The target is an alginate lyase family protein from Burkholderia.

Target sequence: MLPVREGIRDISPDGSLAREVKRGDRALHYHTFALLPLVFAAELVQRRNIDLYRENDGAIGRLANLVIDAVEDPASFRKITPIRQDPFPWTFRDELSWVEPYYARFHDRRLPAIIAPRRPFSEWRLGGDVTAAWGTPLP

Starting minibinder sequence: MEEVKAKFEDFLAAGLSKDGAIYGFVGIVYFFYRYADDDEEIEEAVEEFEEDAREYFGSEEEYEEFKRRLRRRFEEAKREWRRR

A model of the two together, with the target as the first chain:
């Protein structure tokens, strides 16, 4: 048993994860990182008629929106924490690999501009070339 | 509400290699249990995943190596997770 639903229940109405906010200047990093297993698990179980994206009033989507906002404007994360976030380059690169399956499913219009300059996504924890495994054509 | 179980075949159906399945499974399990520290639930999940994988290996030797690689990956992930 994996506690995926517990992780989904922990996503606040504003899209934040309280446990990760406690990371201080790494909070944005860990919010971005959390979407890797959440999106991955959600895609894996779709074939069994389990739609994790709908659970907790679309909580995964709220966290995704929070992270997308921070990619477009890092200052937007101040609504979650006043602590200045460490500008990790990799927070906005391979740890964003979840955007490939996410875009393939939802076609969120914000994502092509985020995906295009960052392909190929490589996340060795997910088997290497995420773009090859999950990517779809961009408009 | 009952928790979600990730089966080995789900990873293959998503288009991942057997190695990708190891890495993906470890990533999911370790992320969700890093705050709970419940070794019994982790071990049960690993054993079920190993059993689900049995039919995808043609020899006992290949299957035993898969199990060793899976468990080694958990130890590696524990170290990597703490660095991030």
């Amino acid at each position: 048993m994996l506690p995926v639903r517990e992780g989904i229940r922990d996503i606040s109405p504003d899209g934040s994860l309280a446990r990760e906010v406690k990371r201080g200047d790494r909070a944005l990093h860990y919010h971005t990182f959390a979407l890797l297993p959440l999106v991955f698990a959600a895609e894996l179980v779709q074939r069994r008629n389990i739609d994790l994206y709908r659970e907790n009033d679309g909580a995964i989507g709220r966290l995704a929106n929070l992270v997308i906002d921070a990619v477009e404007d890092p200052a937007s994360f101040r609504k979650i924490t006043p602590i200045r976030q460490d500008p990790f380059p990799w927070t906005f690169r391979d740890e964003l690999s979840w955007v490939e399956p996410y875009y393939a499913r939802f076609h969120d219009r914000r994502l092509p501009a985020i995906i295009a300059p960052r392909r190929p996504f490589s996340e060795w924890r997910l088997g290497g070339d995420v773009t090859a495994a999950w990517g779809t054509p961009l408009p | 509400m009952e928790e979600v179980k990730a089966k080995f075949e789900d990873f293959l159906a998503a288009g991942l290699s057997k190695d990708g399945a190891i890495y993906g499974f470890v990533g999911i399990v370790y992320f969700f249990y890093r705050y709970a520290d419940d070794d019994e639930e982790i071990e049960e999940a690993v054993e079920e995943f190993e059993e689900d994988a049995r039919e995808y290996f043609g020899s006992e030797e290949e299957y035993e190596e898969f199990k060793r690689r899976l468990r080694r990956r958990f130890e590696e992930a524990k170290r990597e997770w703490r660095r991030r």

Nothing here is measured; every structure and every effect on binding is a prediction.

The first trial makes the binder mutation A6→I, and predicted binding moves sharply upward. In the binder's N-terminal loop, A6 only grazes target L2 and R48, whereas isoleucine rests against A41 on a target helix. The larger hydrophobic side chain probably anchors the loop on a nonpolar surface that alanine cannot reach. Binder F31 and Y35 also gain contacts, although a backbone hydrogen bond to target L2 is lost. This variant becomes the parent sequence, on which further mutations are made.

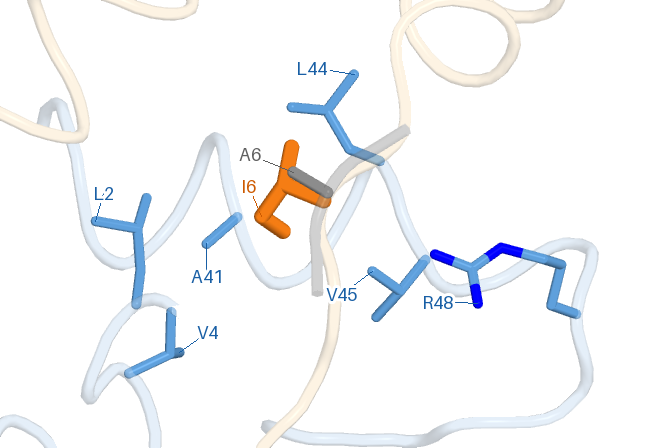
Binder A6→I, with the old side chain in gray, the new one in orange, and target residues including L2, A41 and R48 in blue. Dashes in these pictures mark polar contacts in a single prediction; a bond that most other predictions lack is treated as absent in the text.

With V26→Y/R73→D, the binder is predicted to bind much as before. Tyrosine in its second helix leans on target W124, which valine only brushes, while aspartate in its fourth helix gives up arginine's contact with the same tryptophan. The effects may cancel, or both may be small. Neither mutation is kept.

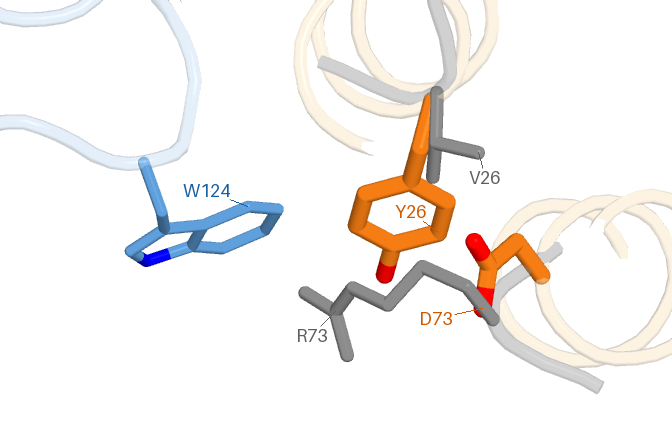
Binder V26→Y/R73→D beside target W124.

The model classes K7→W as affinity-reducing. Both side chains lie against target R48, and tryptophan removes a close pairing of positive charges. However, neighboring binder K5 loses its backbone hydrogen bond to that arginine, suggesting that the bulky ring unsettles the loop. The parent sequence stands.

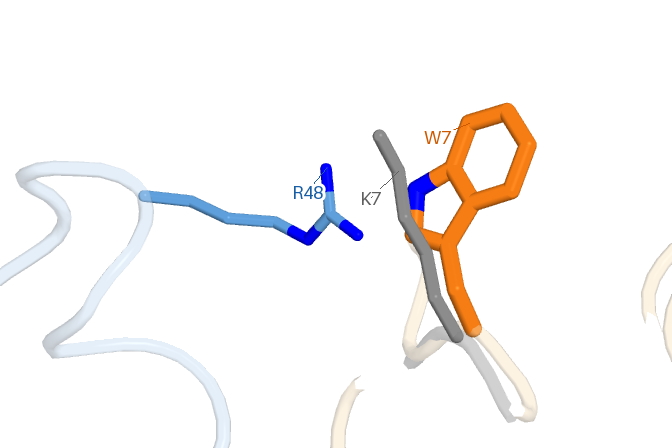
Binder K7→W beside target R48.

Per the model, F31→R probably lowers affinity. From the binder's second helix, F31 sits against target A34, P37 and L38. Arginine keeps P37 but shifts to target F33 and L36 and forms a salt bridge with target E123. The new charge pair apparently cannot replace an aromatic ring seated on a hydrophobic patch, and F31 stays.

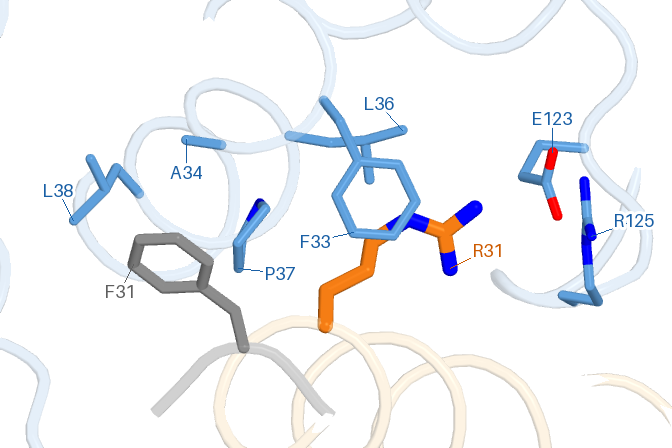
Binder F31→R among target F33, A34, L36, P37, L38 and E123.

The V29→F variant's predicted engagement with the target likely fades. Either side chain at this second-helix position touches target L2, so the ring finds no new partner, while binder A45 loses target L2 and binder F32 loses target G7. The extra bulk may disturb nearby packing. Valine is retained.

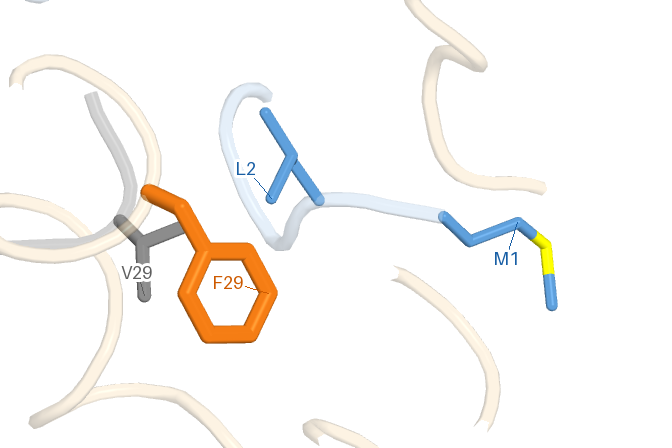
Binder V29→F near target M1 and L2.

After Y35→K, modelled binding moves downward from that of the parent sequence. The tyrosine, also in the second helix, lies across target P3, E6, G7 and D10 and hydrogen-bonds to that aspartate. Lysine makes no lasting contact despite the acidic residues there, which suggests that the site rewards the ring and its hydroxyl more than a positive charge. The mutation is dropped.

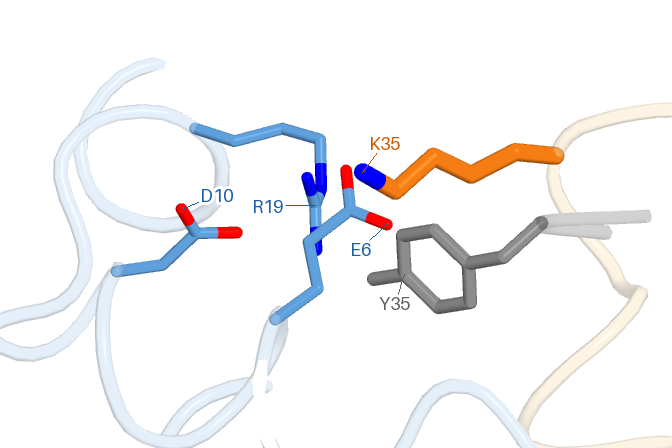
Binder Y35→K near target E6, D10 and R19, with the old binder laid onto the new pose.

Carrying Y33→A, the binder is expected to bind more readily. Neither residue at this second-helix position holds a steady contact with the target, so direct contacts do not explain the gain. Adjacent binder F32 now reaches target A41, perhaps because the helix settles differently. Y33→A joins A6→I in the parent sequence.

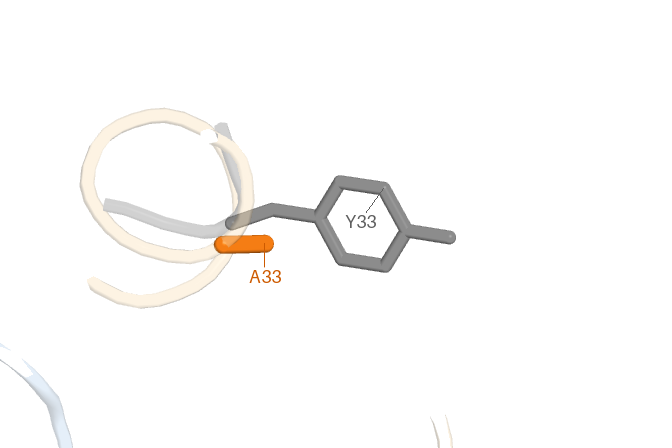
Binder Y33→A, with no target residue close enough to be drawn.

F31→L is classed as strongly affinity-reducing in the prediction. Like arginine, leucine leaves target A34 and L38 for F33 and L36, and it also touches target L126. Binder F11 and L16 both come away from target F40. Hydrophobicity alone therefore seems insufficient, and the flat shape of phenylalanine probably matters. The parent sequence keeps F31.

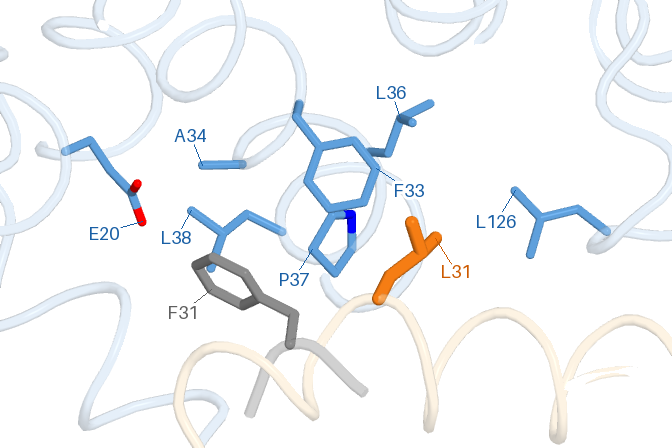
Binder F31→L among target F33, A34, L36, P37, L38 and L126.

According to the model, V4→W probably lowers affinity. In the binder's N-terminal loop, valine contacts target V4, R5 and V45; tryptophan exchanges V45 for target I50. The indole may be too large to sit where valine does, and it is not adopted.

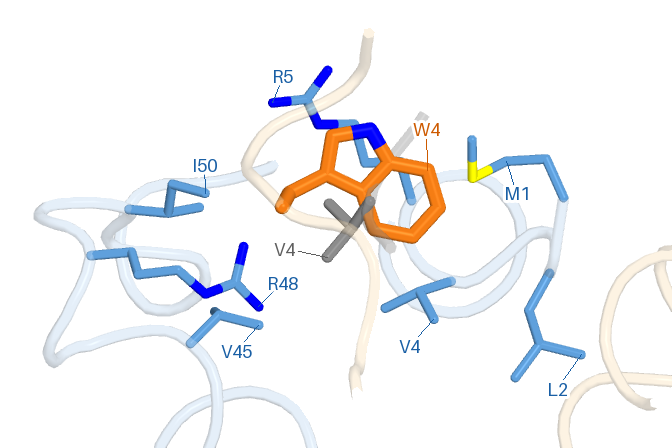
Binder V4→W near target V4, R5, V45 and I50.

The K5→S variant's computed engagement likely remains steady. Serine preserves both the contact with target M1 and the hydrogen bond to target R48. That bond uses the binder's backbone, which may explain why a shorter side chain serves equally well. The parent sequence is unchanged.

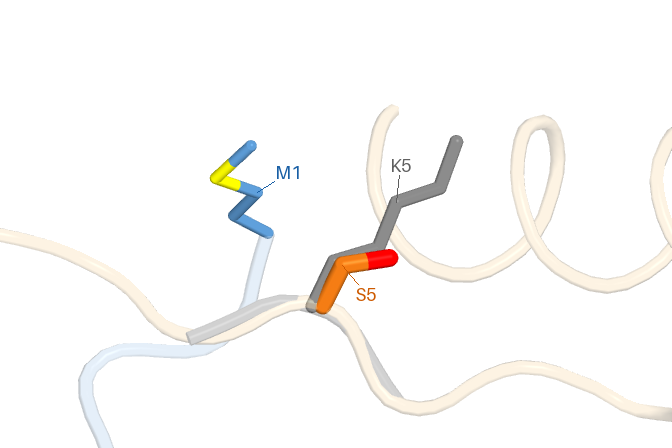
Binder K5→S beside target M1.

Per the model, binding after I28→L/R73→W moves upward. In the second helix, leucine keeps isoleucine's contact with target F40 and adds target P37. In the fourth, tryptophan replaces arginine against target W124, pairing two aromatic surfaces. Either the altered branching or the added ring could help, and this trial does not separate them. Both enter the parent sequence.

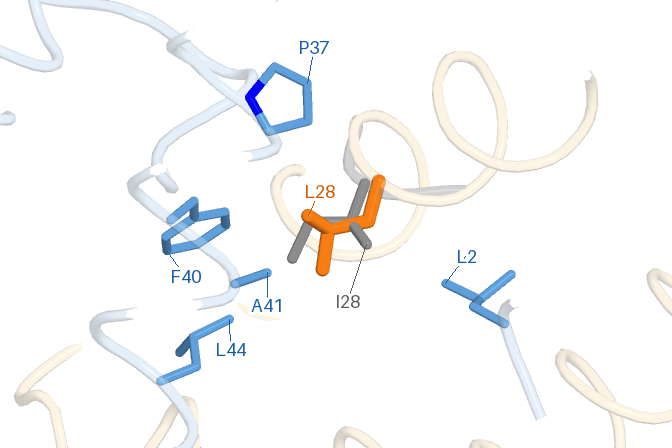
Binder I28→L near target P37, F40 and A41.

With K7→I/R84→M, the binder is expected to bind as before. Isoleucine removes the like-charge pairing with target R48 but also most of the contact. At the binder's C-terminus, methionine settles on target Y30 and F33, where arginine only skims Y30. The exchange brings no clear benefit, and neither mutation is carried forward.

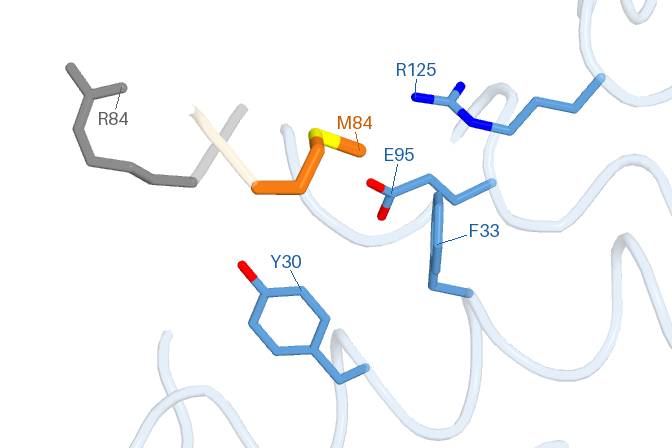
Binder R84→M near target Y30 and F33, with the old binder laid onto the new pose.

F31→L, now made in the parent sequence containing L28 and W73, is classed by the model as affinity-reducing. Leucine again trades target A34 and L38 for F33 and L36, this time also reaching target R125. The same shift in a second background strengthens the case for phenylalanine, which stays.

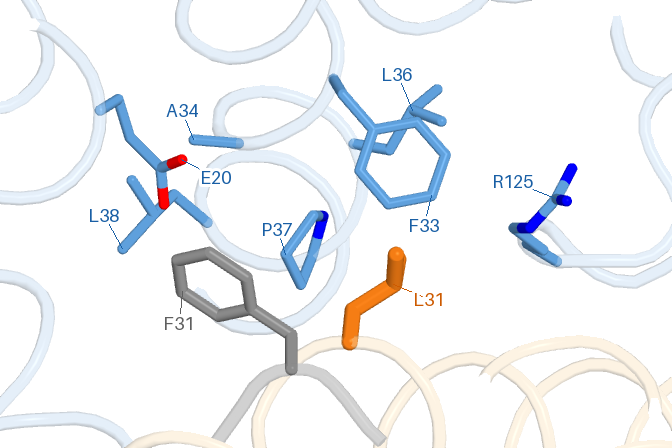
Binder F31→L among target F33, A34, L36, P37, L38 and R125.

In the prediction, M1→I/E2→W probably does not alter affinity. Isoleucine largely loses methionine's contact with target R5, and tryptophan lies against target E6 in place of a backbone hydrogen bond to that arginine. New salt bridges from binder E9 and D10 to target R47 may compensate, or the tip of the chain may contribute little. The pair is set aside.

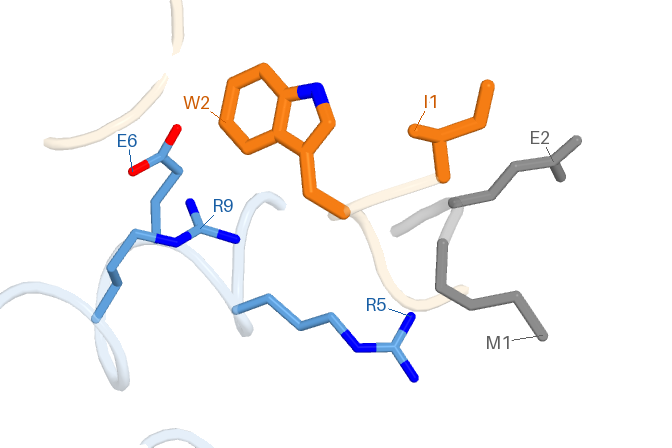
Binder M1→I/E2→W near target R5, E6 and R9.

The E2→M variant's modelled engagement likely holds steady. Methionine touches target R9, while the backbone hydrogen bond to target R5 disappears, as do bonds from binder E3 to the backbone of target V4 and R5. These terminal polar contacts appear dispensable or easily replaced. The parent sequence keeps E2.

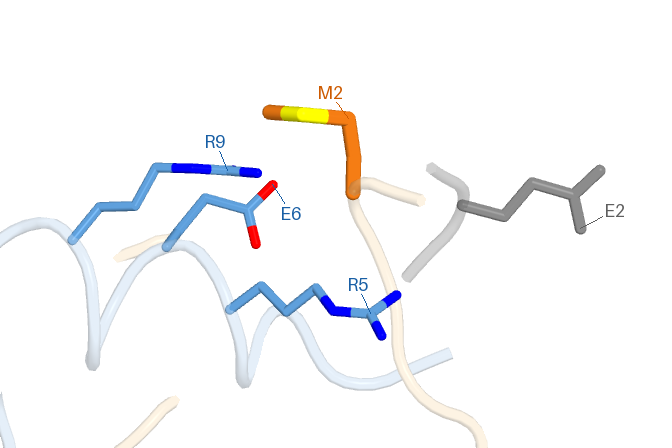
Binder E2→M near target R5, E6 and R9.

After F11→H, predicted binding moves neither up nor down. From the binder's first helix, histidine meets target F40 and L44 just as phenylalanine does, so a smaller, more polar ring seems adequate here. F11 remains.

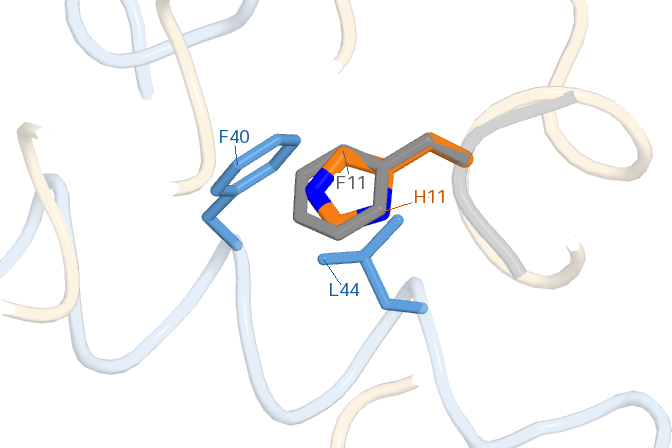
Binder F11→H beside target F40 and L44.

Given R84→L, the binder is predicted to bind about as readily as the parent sequence. The terminal leucine contacts target F33 and makes a backbone hydrogen bond to target Y30, which arginine scarcely reaches. As with methionine, added contact at this possibly mobile chain end seems to count for little. The mutation is not kept.

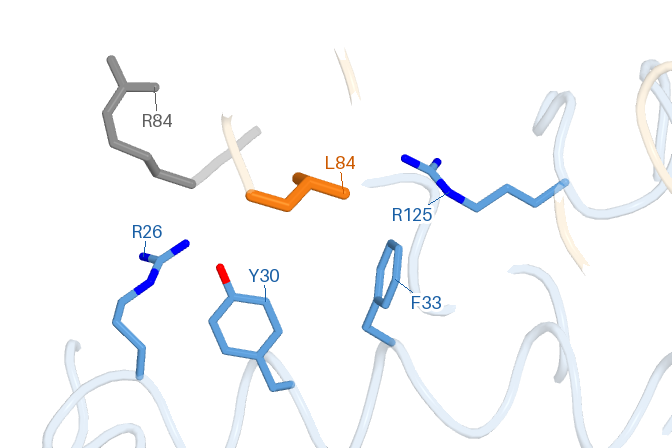
Binder R84→L near target Y30 and F33.

The model classes V4→L as affinity-neutral. Leucine retains valine's contacts with target V4, V45, I50 and L52 and adds target R5. This hydrophobic cluster appears to tolerate a modest increase in size, though not the bulk of tryptophan. Valine stays.

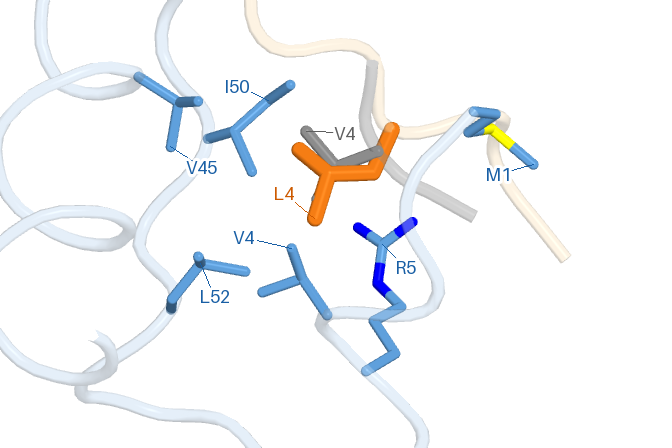
Binder V4→L among target V4, R5, V45, I50 and L52.

Per the model, F32→I/W73→R probably lowers affinity a great deal. In the second helix, F32 spans target P3, V4, G7, P37, L38 and A41, whereas isoleucine reaches only target P3 and V4. Arginine at binder position 73 still touches target W124. Losing the ring that bridges two target helices is a plausible cause, but the reversion at 73 may share the cost. Both mutations are discarded.

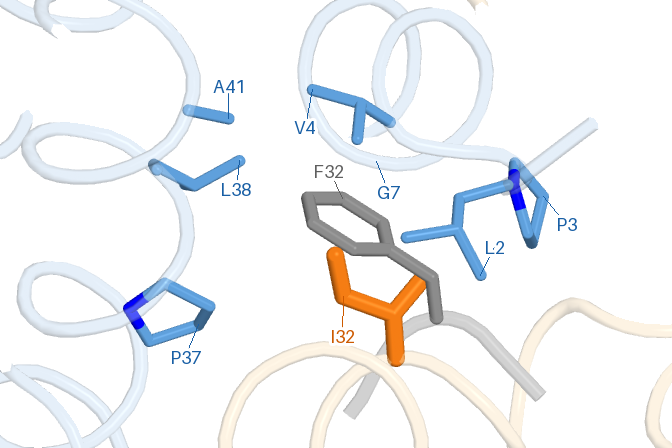
Binder F32→I among target P3, V4, G7, P37, L38 and A41.

The best variant in the series carries A6→I/I28→L/Y33→A/R73→W and is predicted to bind far better than the starting design.

Final sequence: MEEVKIKFEDFLAAGLSKDGAIYGFVGLVYFFARYADDDEEIEEAVEEFEEDAREYFGSEEEYEEFKRRLRRWFEEAKREWRRR

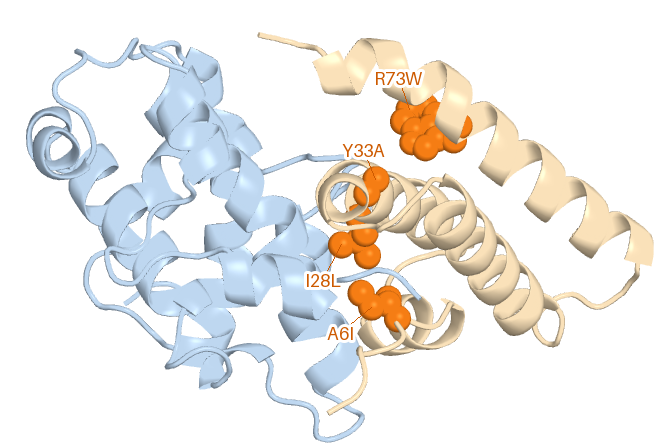
The final complex, with the target in pale blue, the binder in pale orange and the side chains that differ from the start as orange spheres.

The predictions favor a binder that covers the target's hydrophobic helix, from A34 to V45, with closely fitting side chains. On the binder, this means isoleucine at position 6, phenylalanine at 31 and probably at 32, and a moderately sized aliphatic residue at 4, with tyrosine at 35 reaching target D10. Leucine at 28 and tryptophan at 73 are favored as a pair, and alanine is preferred to tyrosine at 33. Binder positions 1, 2, 5, 11 and 84 tolerate the substitutions tried without clear gain. The predictions argue against tryptophan at 4 or 7, phenylalanine at 29, and exchanging the rings at 31 and 35 for positively charged side chains or, at 31, even for leucine.